What a penicillin-binding C-terminal domain asks of a small helical binder

The target is a penicillin-binding C-terminal domain-containing protein, and the sequence used here may be one domain of it: MLSVQEARGTAGIQPVKDEPPAKIHVDPPLADQLRGGRVVIPYYAENLRIVPVYGPAALEITPRVGHIHVTVDDAPWHWLDSSGEPVILNGFPPGPHKVLIQLVNAIHVPLDQAVVEFTVPAR
The binder is a 79-residue minibinder, and its starting sequence is: QSFLELMLRAMFGLLQQLARYSGPRAIRLVRRGYRIMMRYVNLAIARASSEEERRMYRFARRFIRRQYRAIIREIRARQ

In silico complex, binder last:
Amino acid sequence: MLSVQEARGTAGIQPVKDEPPAKIHVDPPLADQLRGGRVVIPYYAENLRIVPVYGPAALEITPRVGHIHVTVDDAPWHWLDSSGEPVILNGFPPGPHKVLIQLVNAIHVPLDQAVVEFTVPAR
Amino acid sequence: QSFLELMLRAMFGLLQQLARYSGPRAIRLVRRGYRIMMRYVNLAIARASSEEERRMYRFARRFIRRQYRAIIREIRARQ
């Protein structure tokens, strides 16, 4: 439920501009790399610039900035990738794996996500 | 703590990206980053405010070590 001010915008200054919803698009791992045991997952973000800028002050930057969080196999650990380059993973044991890629803002709030499933071949 | 956590998670992301390169410069950068991350994760373990947080950082330490070794192997294989 929006307040009257939120519904109409303020009569004065708008503190946050409207930006379209942020979305992440993820491809399957590159097949040639996967055959060699290296996982390379291309992705791109819509309506969010992937840069290594963090913290509450960064929420004022327009167009919006953020990064991704990467979790493997539902592990209790994730890392950040602010490079904008494909996700790279090495050294997984052979067999099925999954990778959760979350698109997040500068204070690490999830905006969108995708799950990628793949099998690492025996080496 | 948020600073240690941010640095650790961001540095690990950078290390994974370094695996796309080869040569002794890439190996030196990965090793330097690994040493820094080990200091940060050990500090995070020591300062953890709960047993759940401590277990998470112990897991992260094992995961970082395993990934570091894998990254070094991959870079050397391409030299």

Where do the two meet? On the target, the site centers on W77 and W79, with strand residues such as L80, D81 and I88 beside them and loop residues such as R38, Y54, P76, P86 and N90 around them. The binder brings its first and third helices. From the first, R9 lies along W77 to L80 and hydrogen-bonds with H78 and L80, F12 rests on W79, and Q17 reaches D81 and P86. From the third, M56, F59, A60, F63 and I64 cover W77, while Q67, A70 and E74 sit near N90. These structures, and every verdict below, are computed predictions, not laboratory results.

Begin at the edge. E74, on the binder's third helix, lies against the target's N90, and E74A trims it to a methyl group. How does the substitution look for binding? Unremarkable: predicted binding is unchanged, and the parent stays. A74 only grazes N90, while the binder's Q1 gains a hydrogen bond to the target's H108. The lost contact probably counted for little.

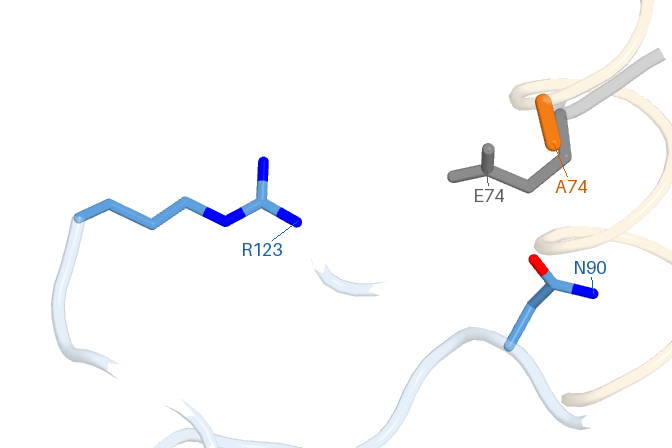
E74A on the binder, with the target's N90 and R123 in blue, the old side chain in gray and the new one in orange. Only one of the repeated predictions is pictured each time, with dashes for its possible hydrogen bonds; the text follows the consensus of the predictions, so the two can differ.

Next, Q17 on the first helix, which hydrogen-bonds to the target's D81 and to the backbone of P86, and also touches S83. What does Q17E do to the strength of the complex? It weakens it, by prediction, so Q17 stays. E17 keeps only S83. A likely reason is charge: a negative side chain is poorly suited to sit beside the negative D81.

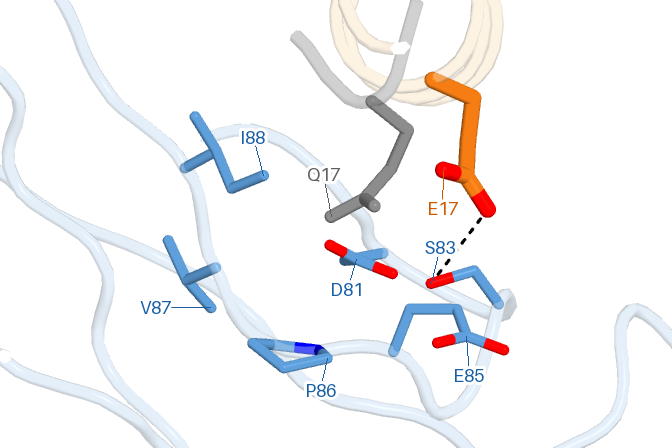
Q17E on the binder, with the target's D81, S83, E85, P86, V87 and I88.

One position back, Q16 brushes the target's W79, I88, L89 and N90 without settling on any of them. True or false: Q16I makes the design a weaker binder of the target. False; its predicted binding barely shifts, and the parent is kept. I16 touches the same surface just as lightly, minus N90, and the binder's L6 loses its contact with Y54. Greasy or polar, a side chain that only skims the surface may matter little.

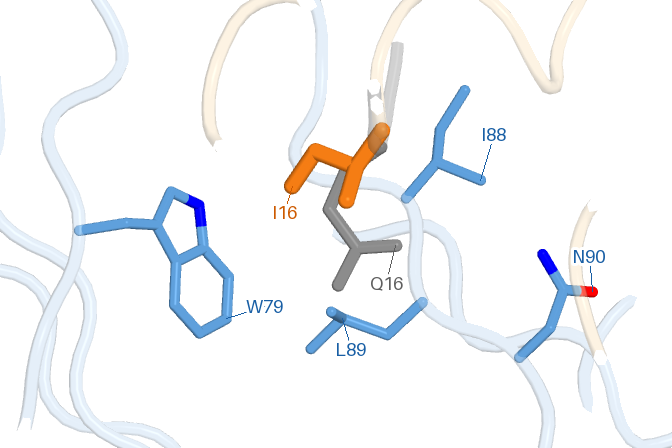
Q16I on the binder, with the target's W79, I88, L89 and N90.

Now a pair: Q16M, at that same lightly touching position, plus F59I on the third helix, where F59 covers the target's A75, P76 and W77. How does Q16M+F59I look for binding? Unremarkable again, with no predicted change, and neither substitution is carried forward. M16 settles on W79 and L89, but I59 keeps only P76. Gain and loss may cancel, though the pair cannot show it.

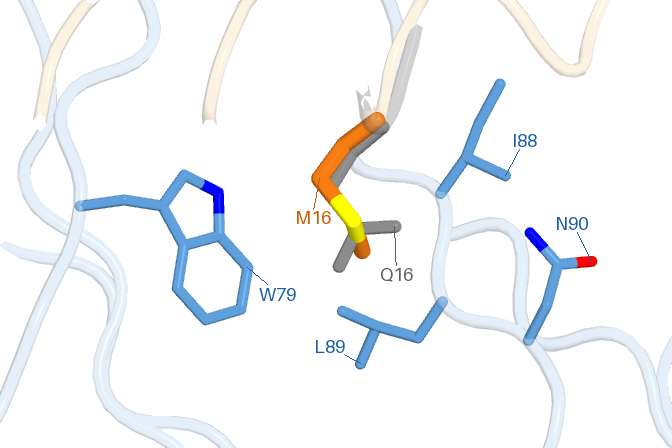
Q16M, from the pair Q16M+F59I, with the target's W79, I88, L89 and N90.

What of the arginines? R20, on the first helix, lies against the target's I88; R78, near the end of the third, sits close to the target's R38, like charge near like. What does R20S+R78A do to the strength of the complex? It weakens it, the prediction says, and the parent stands. S20 merely grazes R38 and I88, and A78 has no lasting contact. Removing R78 should ease a repulsion, so the shortened side chain at 20 is the likelier cost, though the two were not separated.

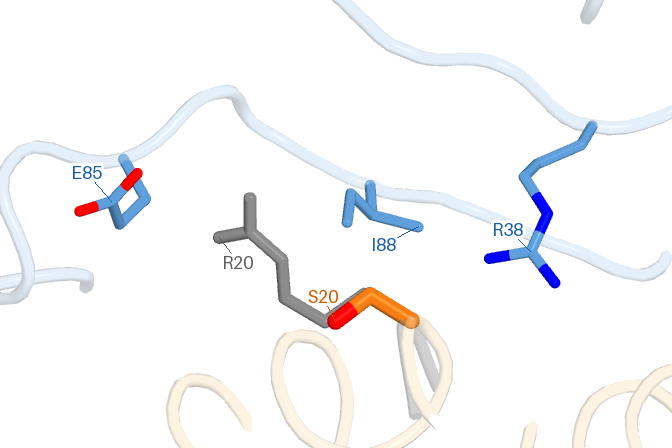
R20S, from the pair R20S+R78A, with the target's R38, E85 and I88.

Stay on the third helix. Y57 makes no lasting contact with the target, while Q67 hydrogen-bonds to the backbone of N90. True or false: Y57M+Q67P makes a weaker binder. True, and by a wide margin in the prediction; the parent is kept. The model no longer places the binder reliably, so there are no new contacts to read. Proline is known to disrupt helices, which makes Q67P the natural suspect.

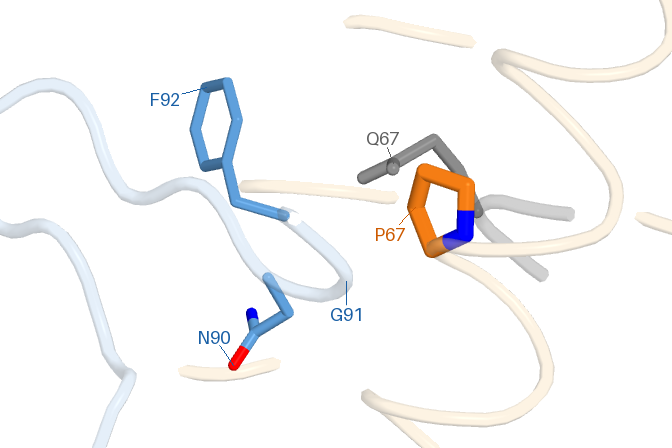
Q67P, from the pair Y57M+Q67P, with the target's N90, G91 and F92.

Can small residues be filled out? A10, on the first helix, skims the target's Y54 and L80, and A70, on the third, touches N90. How does A10M+A70I look for binding? Poor; predicted binding deteriorates, and both alanines remain. Yet M10 rests firmly on Y54 and L80, and I70 reaches N90 and G91. More contact has not helped, perhaps because the larger side chains crowd the fit.

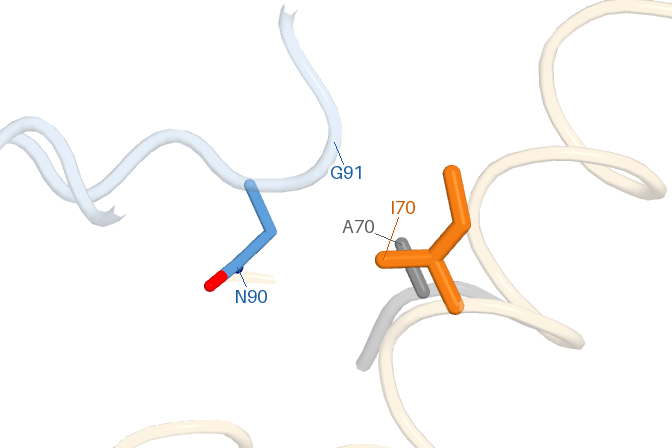
A70I, from the pair A10M+A70I, with the target's N90 and G91.

A60 sits against the target's W77 and E74 against N90, both from the third helix. What does A60V+E74L do to the strength of the complex? It weakens it, as modelled, and the parent holds. Both new residues keep their old contacts, and the binder's Q16 gains a hydrogen bond to N90, but M56 and F59 lose W77. The bulkier V60 may be pushing its neighbors off that ring.

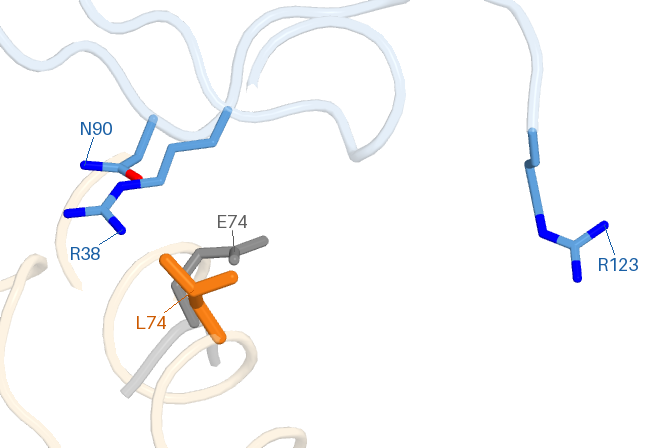
E74L, from the pair A60V+E74L, with the target's R38, N90 and R123.

A19, on the first helix, hydrogen-bonds to the target's R38 through its own backbone; F59 covers A75, P76 and W77. True or false: A19D+F59W makes a weaker binder. True, and far weaker by prediction, so the parent keeps both residues. The binder's placement is no longer dependable, so the contacts cannot say which substitution is at fault.

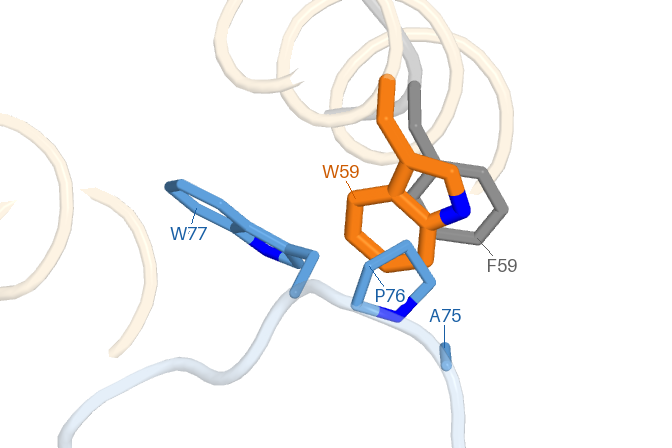
F59W, from the pair A19D+F59W, laid onto the parent's pose, with the target's A75, P76 and W77.

F63, facing the target's W77 and W79, is changed together with Q67, which holds the backbone of N90. How does F63I+Q67E look for binding? Very poor; predicted binding falls sharply, and the parent stays. E67 does well on paper, touching L89 and N90 and hydrogen-bonding to the backbones of N90 and G91. I63, however, loses both tryptophans, and that lost aromatic contact is the likelier cause.

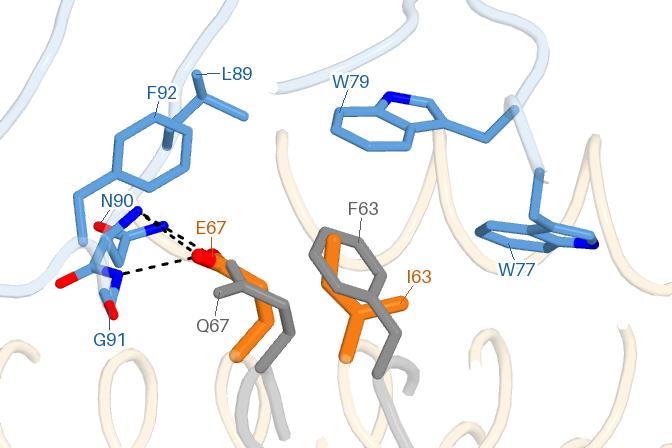
F63I+Q67E on the binder, with the target's W77, W79, L89, N90, G91 and F92.

Return to R20, resting on I88, and reverse its charge. What does R20E do to the strength of the complex? It weakens it, according to the prediction, and R20 remains. This happens although E20 still touches I88 and forms a salt bridge with the target's R38. The binder's Q17 loses its hydrogen bond to D81, which may outweigh the gain.

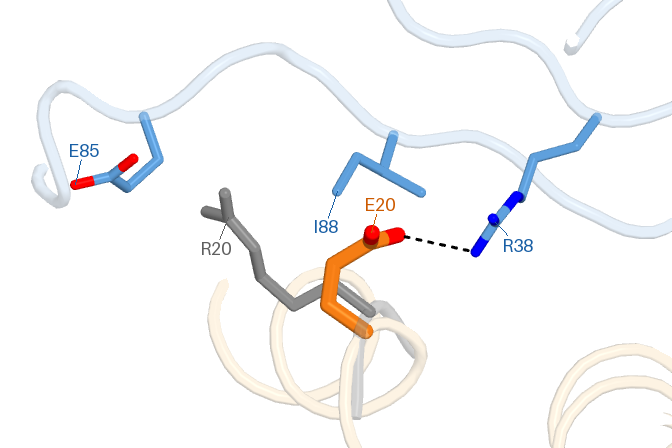
R20E on the binder, with the target's R38, E85 and I88.

What if the center of the first helix turns to lysine? R9 spans W77 to L80 with its hydrogen bonds, and F12 lies on W79. True or false: R9K+F12K makes a weaker binder. True, much weaker in the prediction, and the parent is retained. No reliable placement survives. K9 keeps the positive charge, but K12 trades an aromatic ring for a charged chain, a likely poor match for W79.

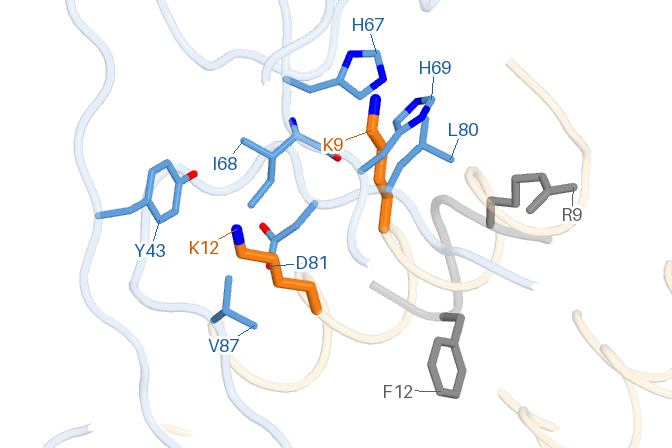
R9K+F12K, laid onto the parent's pose, with the target's Y43, H67, I68, H69, L80, D81 and V87.

A gentler test of F12, then, keeps the ring and adds a hydroxyl. How does F12Y look for binding? Poor; it is predicted to bind less well, and F12 stays. Y12 still rests on W79, and the binder's F63 and Q67 even pick up F92, though E74 lets go of N90. The contacts do not really explain the drop.

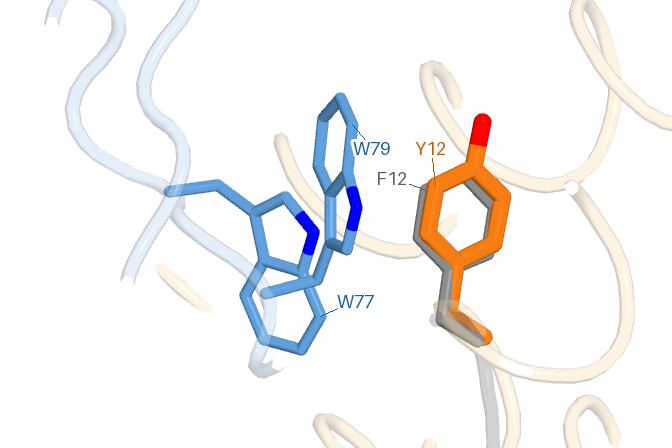
F12Y on the binder, with the target's W77 and W79.

Q17, with its bonds to D81 and P86, is tried as an aromatic, while A70, beside N90, loses its methyl. What does Q17Y+A70G do to the strength of the complex? It weakens it, by prediction, and the parent is unchanged. Y17 moves to E85 and G70 only grazes N90. Losing the hydrogen bonds of Q17 may be the main cost, though glycine can also loosen a helix.

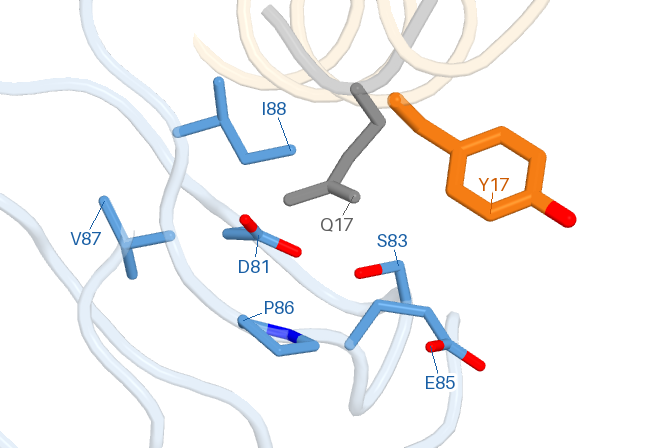
Q17Y, from the pair Q17Y+A70G, with the target's D81, S83, E85, P86, V87 and I88.

Now F59, on A75, P76 and W77, is changed to tryptophan with nothing else altered. True or false: F59W makes a weaker binder. False; it is predicted to become a stronger one, and W59 joins the parent. W59 keeps all those contacts, and the binder's M56 adds P76. The broader aromatic surface probably suits this patch. It also suggests that the earlier failure with A19D needed A19D.

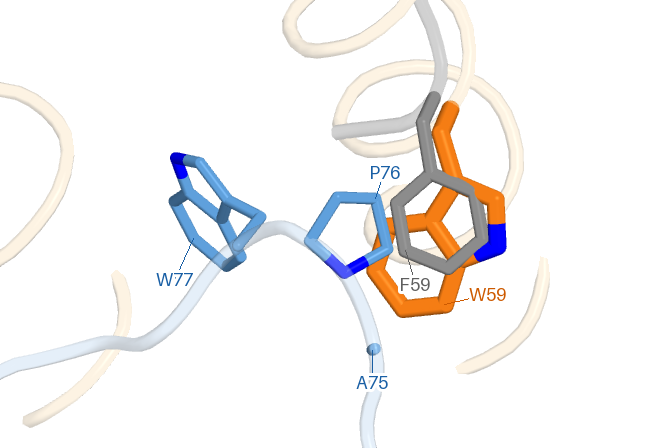
F59W on the binder, with the target's A75, P76 and W77.

With W59 in place, turn to the start of the first helix, where E5 has no lasting contact and L6 lies on the target's Y54. How does E5D+L6H look for binding? Promising: predicted binding improves, and both substitutions are carried forward. D5 still touches nothing lasting, H6 stays on Y54, and the binder's E74 gains a salt bridge with R38. An aromatic histidine may suit Y54, but the pair leaves the credit unassigned.

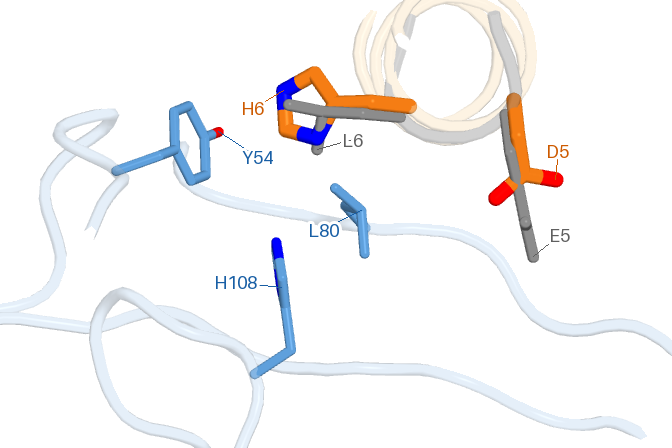
E5D+L6H on the binder, with the target's Y54, L80 and H108.

The best design overall is therefore the start plus F59W, E5D and L6H, and it is predicted to bind better than the start: QSFLDHMLRAMFGLLQQLARYSGPRAIRLVRRGYRIMMRYVNLAIARASSEEERRMYRWARRFIRRQYRAIIREIRARQ

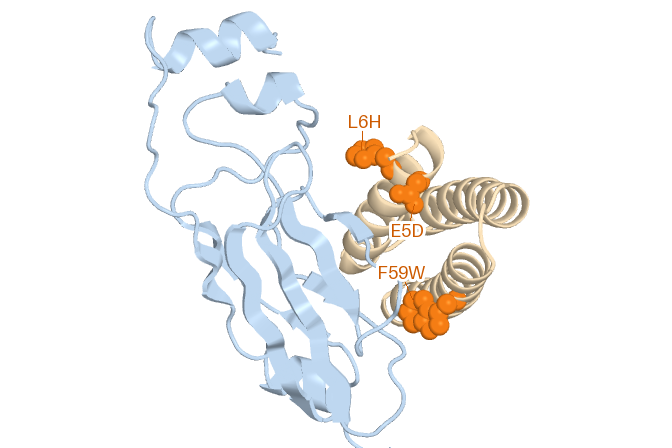
The whole final complex, target in pale blue and binder in pale orange, with the side chains that differ from the start as orange spheres.

So what does this target want from a binder? The predictions favor aromatic side chains over W77 and W79: phenylalanine at 12, where even tyrosine does less well, and tryptophan at 59. Phenylalanine at 63 looks valuable too, though its loss was tested only alongside Q67E. Beside D81 and P86 they favor the neutral, hydrogen-bonding Q17; glutamate does worse there, and so does tyrosine in a pair. At 20 they favor arginine over glutamate, and probably over serine. R9 has the richest contacts, but its own worth was never isolated. Positions 16 and 74 look tolerant, since Q16I and E74A change little, although E74 can pair with R38. What to avoid? Proline at 67, a charge in place of F12, and probably aspartate at 19. Be wary, too, of enlarging the alanines at 10, 60 and 70: the paired trials there lost predicted binding even where contacts grew.